# Redesigning a minibinder for a crustacean exonuclease domain

The surface this binder covers, on an exonuclease domain-containing protein from Multicrustacea, combines a long loop, neighboring helices and a mixture of charged and nonpolar side chains. The binder is a helical protein of 70 residues. All structures and binding outcomes here come from computation, not measurement.

Target sequence: MATKRLAKKHGLVQKRRIEHPLCPGTGQAKQEFDYLLVLDFESTCWEVKSHTPKPEIIEFPAVLLDLQTGEILAEFQQYVMPVEQPILSSFCTALTGITQRQVETGVPLGTCLVLFSRWIRELCKQYHMTFSTTLPGKRVTTATWSDWDLGICLHQECLRKKLKKPDFFNIWLDVRLSYKNFYRRSPKGLAGALQDLGMVFKGREHSGIVDARNTAILISRMVCDGCILTVTSSLTSCT

Starting binder: SLEDELKETFEKLDEDQAYDFLQKFFNSDDSFEVLKRFFDKYGLDDFDDDFDFDDVEGFLFNLYYYFFKH

Here is the predicted structure of the unmutated complex.
Amino acid sequence: MATKRLAKKHGLVQKRRIEHPLCPGTGQAKQEFDYLLVLDFESTCWEVKSHTPKPEIIEFPAVLLDLQTGEILAEFQQYVMPVEQPILSSFCTALTGITQRQVETGVPLGTCLVLFSRWIRELCKQYHMTFSTTLPGKRVTTATWSDWDLGICLHQECLRKKLKKPDFFNIWLDVRLSYKNFYRRSPKGLAGALQDLGMVFKGREHSGIVDARNTAILISRMVCDGCILTVTSSLTSCT
Amino acid sequence: SLEDELKETFEKLDEDQAYDFLQKFFNSDDSFEVLKRFFDKYGLDDFDDDFDFDDVEGFLFNLYYYFFKH
Repeated sequence: MATKRLAKKHGLVQKRRIEHPLCPGTGQAKQEFDYLLVLDFESTCWEVKSHTPKPEIIEFPAVLLDLQTGEILAEFQQYVMPVEQPILSSFCTALTGITQRQVETGVPLGTCLVLFSRWIRELCKQYHMTFSTTLPGKRVTTATWSDWDLGICLHQECLRKKLKKPDFFNIWLDVRLSYKNFYRRSPKGLAGALQDLGMVFKGREHSGIVDARNTAILISRMVCDGCILTVTSSLTSCT
Repeated sequence: SLEDELKETFEKLDEDQAYDFLQKFFNSDDSFEVLKRFFDKYGLDDFDDDFDFDDVEGFLFNLYYYFFKH
């Protein structure tokens, strides 16, 4: 399915429109991907006031989900040191649970991206997977709850700081949109999406790694219910 | 205040409306025009041409995070 060329029509984040919901319960349709790399960033934040600083990522989690088994195969967890606003607000700590000590012992975003790319290369070897649509191997793509993490959060910080990010971050699956289309209902956040299916959110909400795990759990349930997961979103080369 | 008006407006938006505005604001060539269209659409007070986009970028990101990512 989708390559970067699907994203070329506008200079904005483009959503791939799904004209009809996928039929639940067919059971015979093959998933397009073998794995999903599920991410959920946390950023610096403040009480809603005038003239707030630009945000910086402070937690960079990812989990690798096997779509056939529903098993989380690997996790990446890295606290990220904010360099523009190095002192966290008390609001941010209260909301995210991330402490000043954790970010001070973390790494800058550029270093985090290098560590992440190394981790991904090792996973690609271990599981014989590729983000490419043309190379041989098992298929993987990224997934997030909403377009925010990859469409604005990481993208804008990397642009501002002149950081190169892996190209596979430019195409992703928006789990919230896939959920809405498949179940024909608008979920109230990730926890609400789980609750609507009779599932329980496990752990502390608004912890990035916890949210990534729960998103993966939700995806596994969607697959079991017959949802066929496809790329929904991409960043275009507009300037 | 303008901040209070923006907060009240964002509180009433659904996530898709808010995200569409913000990705256009952050990713388009003319963020000022995107912001003006948003103000016109929701009946907000105009802002003058001396508007500081660096200040508003942080504010808008934080506002979205507060209502929708939070």

Each mutant is built on the best design so far and compared with it. Changes are always in the binder.

## 1. Y19M

Does Y19M give stronger binding than the starting design?

Prediction: Yes, stronger binding results. In helix 2, methionine rests against the same target residues as tyrosine: D147, W148 and I152. Its flexible chain may fit better than a rigid ring, though the contacts alone don't explain the gain. Y19M is carried forward.

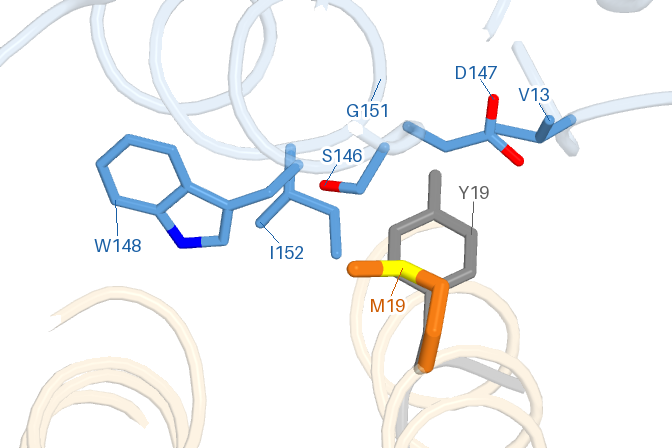
Y19M beside target D147, W148 and I152, with the old side chain gray, the new one orange and target residues blue. Here and below, any dashes link polar atoms that lie close in one sampled model; the description keeps to bonds found in a majority of the models.

## 2. K7D + N27Y

Is binding enhanced by K7D + N27Y?

Prediction: No, it is greatly diminished. In helix 1, the short aspartate gives up lysine's contact with target V48. In helix 2, tyrosine lies against target D147 and G151 but loses asparagine's hydrogen bonds to Q156 and the backbone of G11 and G151. Either loss could be responsible.

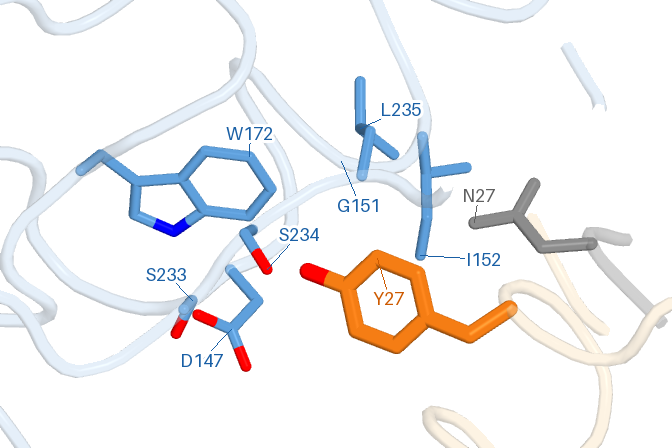
N27Y near target D147, G151 and I152.

## 3. F26L

Should F26L go into the next round?

Prediction: No, it seems to undermine binding. Leucine in helix 2 still meets target I152 and Q156, but the backbone hydrogen bond from this position to Q156 disappears. So do binder N27's bond to target G151 and binder D54's salt bridge to target K54. The ring may help hold this arrangement.

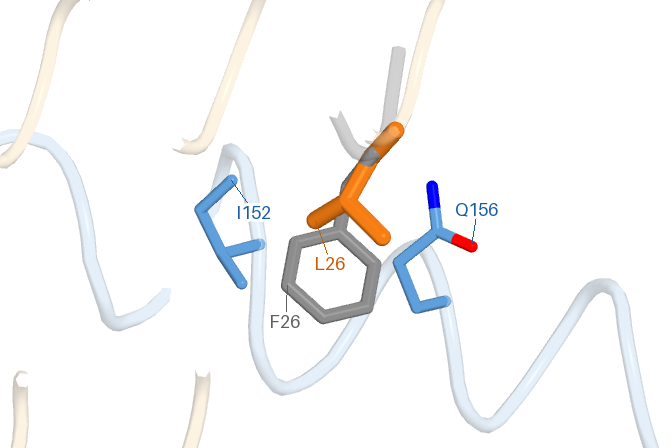
F26L with target I152 and Q156.

## 4. D16E + K24E + K69R

What happens to binding with D16E + K24E + K69R?

Prediction: It probably deteriorates sharply. In helix 2, E16 keeps a salt bridge to target K180 but loses the one to R176, and position 24 stops grazing target L12. In helix 4, R69 preserves the bridges to target D40 and D149 and adds a backbone bond to F41. Even charge-preserving swaps alter reach, but no single change can be blamed.

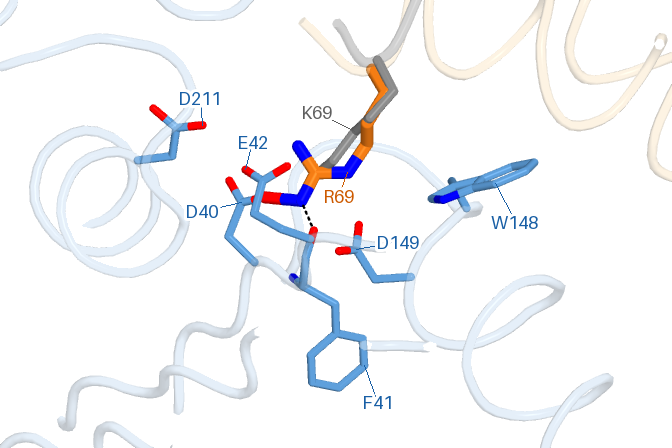
K69R among target D40, F41, W148 and D149.

## 5. E3F

Does E3F bring about stronger binding?

Prediction: No, it roughly matches the best design so far. Glutamate in helix 1 has no steady partner here, whereas phenylalanine leans on target S50. A small serine probably offers the ring little surface to bury. The change is set aside.

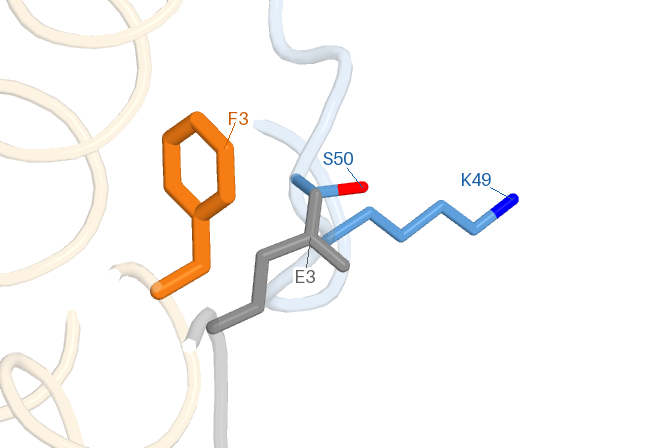
E3F beside target K49 and S50.

## 6. L22F + N27S + Y64T

Is binding enhanced by L22F + N27S + Y64T?

Prediction: No, it falls steeply. In helix 2, F22 only brushes target I152, which leucine sat against, and S27 loses asparagine's hydrogen bonds. In helix 4, T64 trades aromatic packing on target W148 for a hydrogen bond and a contact with I152. The whole binder shifts, making the causes hard to separate.

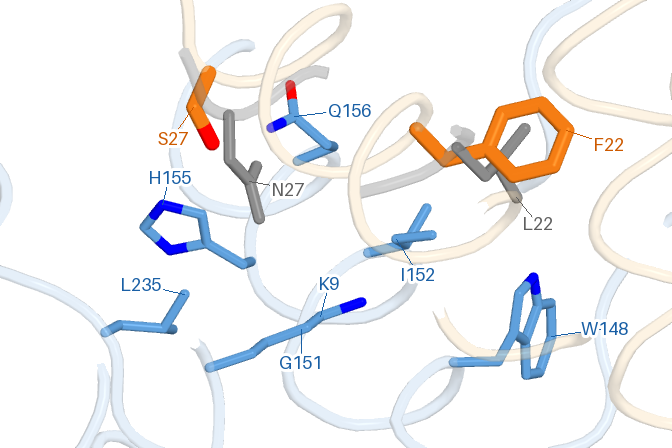
N27S and L22F near target W148, G151, I152 and Q156.

## 7. E3F + F61M

Should E3F + F61M go forward?

Prediction: Yes, the pair seems to boost binding. Binder F3 now touches target S50 and H51. In helix 4, M61 keeps phenylalanine's contacts with target P55, W148 and I152, and reaches Q156 instead of C153. Binder F26 loses its backbone bond to Q156.

Since E3F alone made little difference, the gain likely comes from the adaptable methionine or from the combination. Both changes stay.

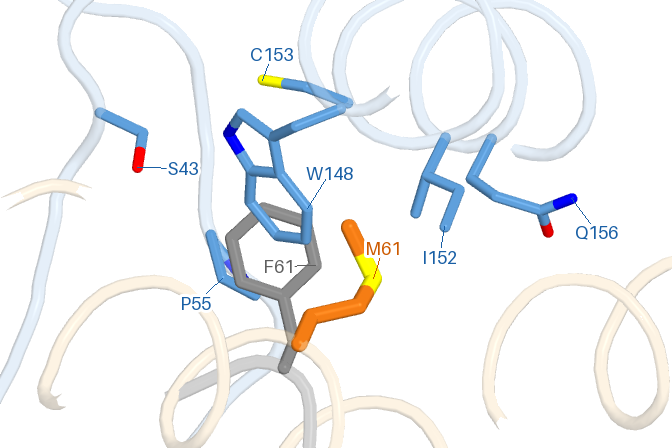
F61M among target P55, W148, I152, C153 and Q156.

## 8. L22A

What happens to binding when the binder carries L22A?

Prediction: It probably stays level. Alanine in helix 2 loses leucine's contact with target W148 and just skims I152, which suggests that contact contributes little. Leucine stays.

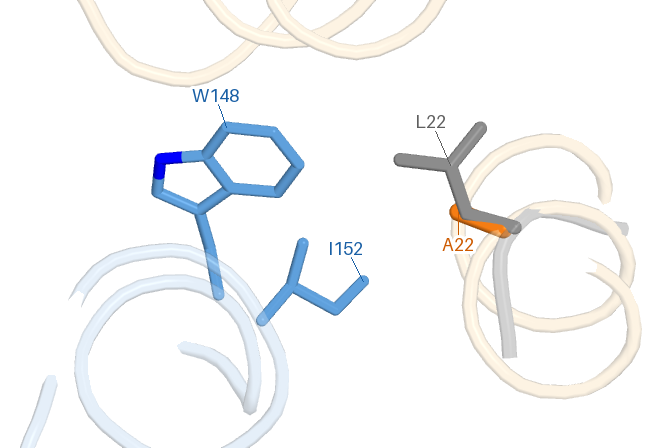
L22A near target W148 and I152.

## 9. F26L

Does F26L strengthen binding now that F3 and M61 are present?

Prediction: No, binding is about equal. Leucine retains the contacts with target I152 and Q156, and binder D29 gains a salt bridge to target K9. The backbone bond lost in mutant 3 is already absent, which may be why the swap now costs nothing apparent. F26 remains.

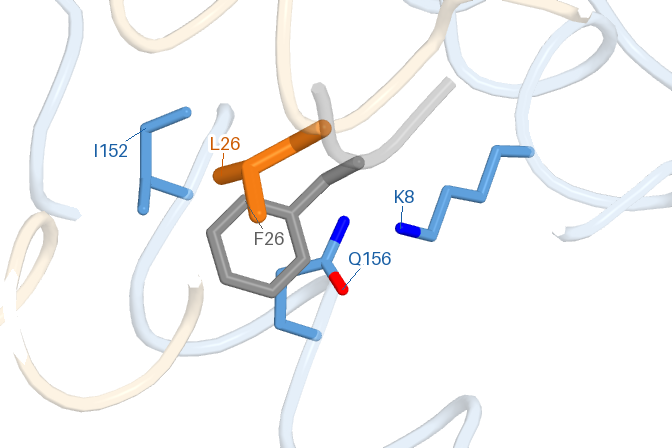
F26L with target K8, I152 and Q156.

## 10. L22G + Y64R

Is binding enhanced by L22G + Y64R?

Prediction: No, it is severely diminished. Both original side chains lie against target W148, and the mutant has no reliable modeled placement, so its contacts can't be read. Glycine may destabilize helix 2, while arginine puts a charge where a ring was. Alanine was tolerated at 22, but that doesn't clear glycine.

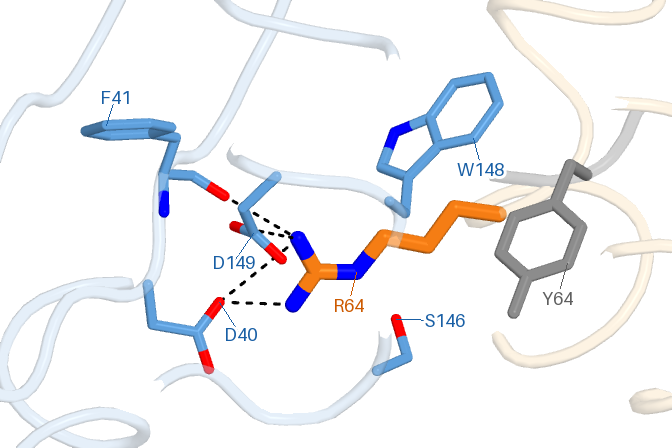
Y64R near target D40, W148 and D149, in an uncertain model.

## 11. Y64W

Should Y64W go into the next round?

Prediction: It is optional, as binding seems unaffected. Tryptophan keeps the contact with target W148, consistent with this site accepting different aromatic rings. Gains elsewhere, including binder N27's bond to the target G151 backbone, may offset packing lost by binder L22 and M61. The change is not kept.

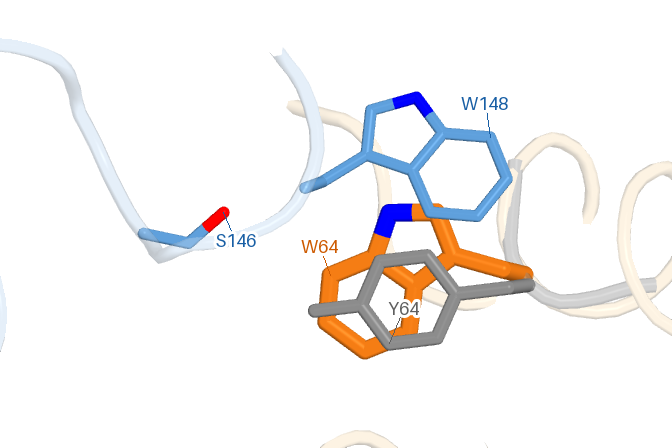
Y64W beside target S146 and W148.

## 12. H70I

What happens to binding with H70I?

Prediction: It probably deteriorates a great deal. Isoleucine at the binder's C-terminus touches target L95 and H206, just as histidine does. Yet the binder moves, and its E15 and D16 lose contacts with target R176. Histidine's flat, polar ring may help set the orientation, though the local contacts don't show how.

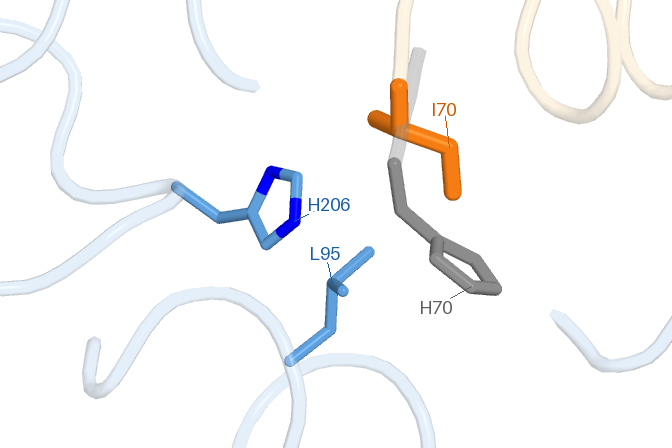
H70I with target L95 and H206.

## 13. F26L + D55N

Does F26L + D55N bring about stronger binding?

Prediction: No, it is on a par with the best design so far. L26 keeps its contacts with target I152 and Q156 and adds a backbone bond to K8. In helix 4, aspartate only grazes target H51 and T52, while asparagine bonds to the S50 backbone. Exposed hydrogen bonds compete with water and may add little. Neither change stays.

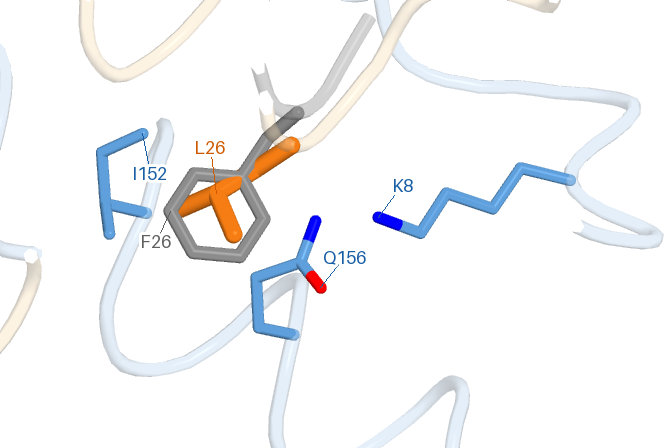
F26L near target K8, I152 and Q156.

## 14. Q23K + Y64F + Y66V

Is binding enhanced by Q23K + Y64F + Y66V?

Prediction: Yes, it is enhanced. In helix 2, lysine turns glutamine's hydrogen bond with target D147 into a salt bridge. In helix 4, F64 still rests on target W148 and V66 on V48 and F91, both without tyrosine's hydroxyl. Charge pairing and less polar packing are plausible reasons, but no change is isolated. All three are carried forward.

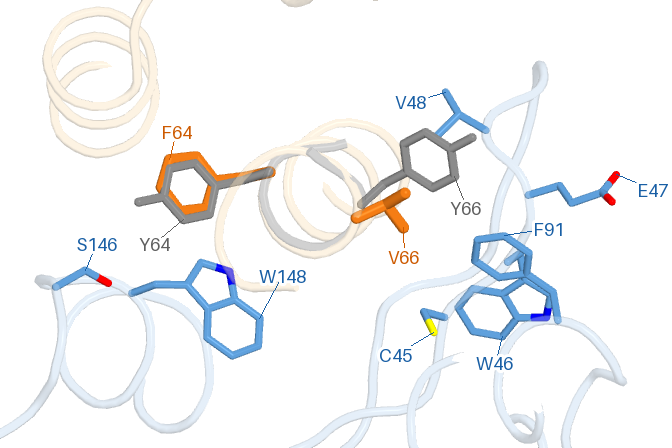
Y66V and Y64F with target V48, F91 and W148.

## 15. F26L

Should F26L join this updated design?

Prediction: It is optional, with no evident effect on binding. Leucine again covers target I152 and Q156, while binder M19 gains contact with I152. Either hydrophobic side chain appears adequate in this setting, and F26 stays.

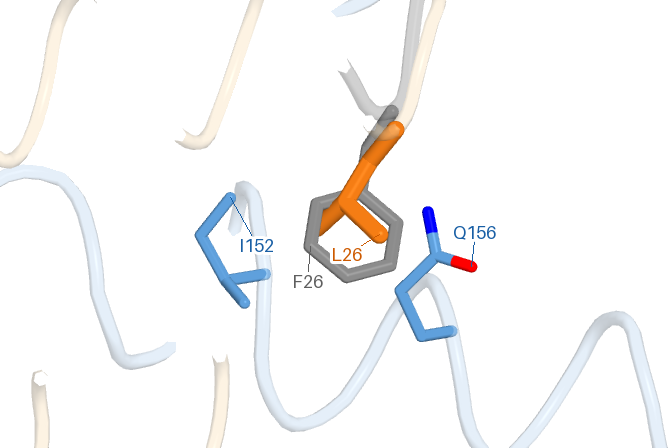
F26L against target I152 and Q156.

## 16. T9I + D55E

What happens to binding with T9I + D55E?

Prediction: It probably holds steady. Position 9 in helix 1 has no lasting target contact before or after. The longer E55 reaches target H51, packing and hydrogen bonding there to no apparent benefit. Neither is kept.

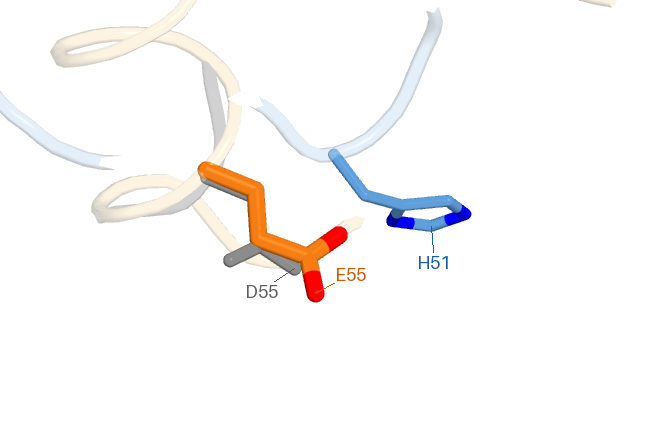
D55E beside target H51.

## 17. D55E

Does D55E alone give stronger binding?

Prediction: No, binding stays about the same. Glutamate touches target H51, this time without the hydrogen bond. Extra reach toward this loop residue seems to be worth little, so D55 remains.

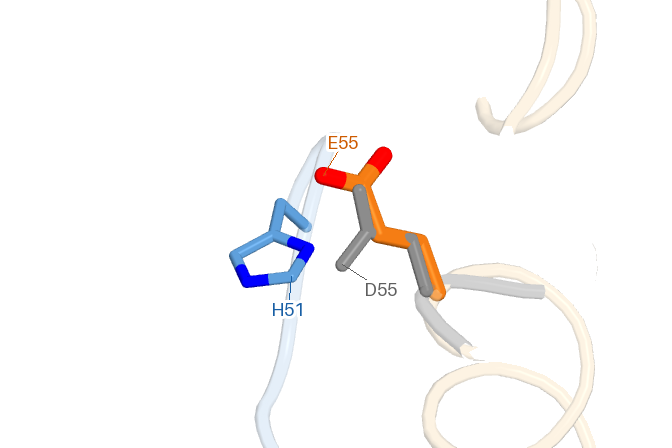
D55E with target H51.

## 18. L35M + D55E

Is binding enhanced by L35M + D55E?

Prediction: No, it is essentially unaltered. Neither leucine nor methionine at position 35, in helix 3, steadily touches the target. E55 again meets target H51, while binder F3 loses that contact. Both changes are set aside.

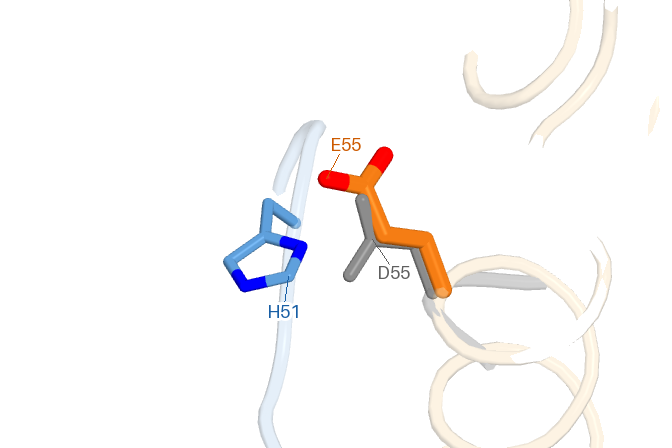
D55E next to target H51.

## The resulting design

The best design overall is mutant 14, carrying E3F + Y19M + Q23K + F61M + Y64F + Y66V. Its modeled interface is confident, and its predicted binding is far better than that of the starting design.

Final binder: SLFDELKETFEKLDEDQAMDFLKKFFNSDDSFEVLKRFFDKYGLDDFDDDFDFDDVEGFLMNLFYVFFKH

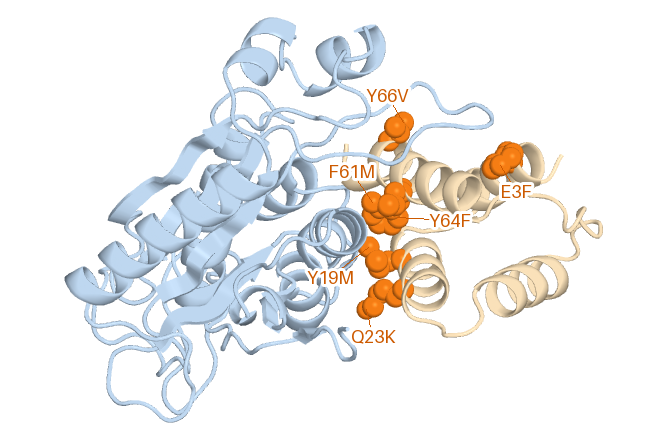
The final complex, with the target pale blue, the binder pale orange and side chains that differ from the start as orange spheres.

## What this target wants

The predictions favor hydrophobic side chains around target W148 and I152: methionine at binder 19, an aromatic ring at 64, and phenylalanine at 26, where leucine is tolerated in later designs. Methionine at 61 helps when introduced with F3. Along the target's V48 loop, binder K7, F59, L63 and V66 provide packing, while N62 bonds to the backbone of target W46 and Y65 to target E42.

Complementary charges surround this core in the model. Binder E15 and D16 face target R176, with D16 also reaching K180, and binder D54 and E57 face target K54. Binder K23 pairs with target D147, and K69 with D40 and D149.

The predictions argue for keeping H70, since isoleucine there is costly even with the same neighbors. They also advise caution about replacing binder K7, D16 or N27, or removing the ring at 64, although these were only tried alongside other changes. The substitutions tried at 9, 35 and 55 offer little, a reminder that an added contact need not improve predicted binding.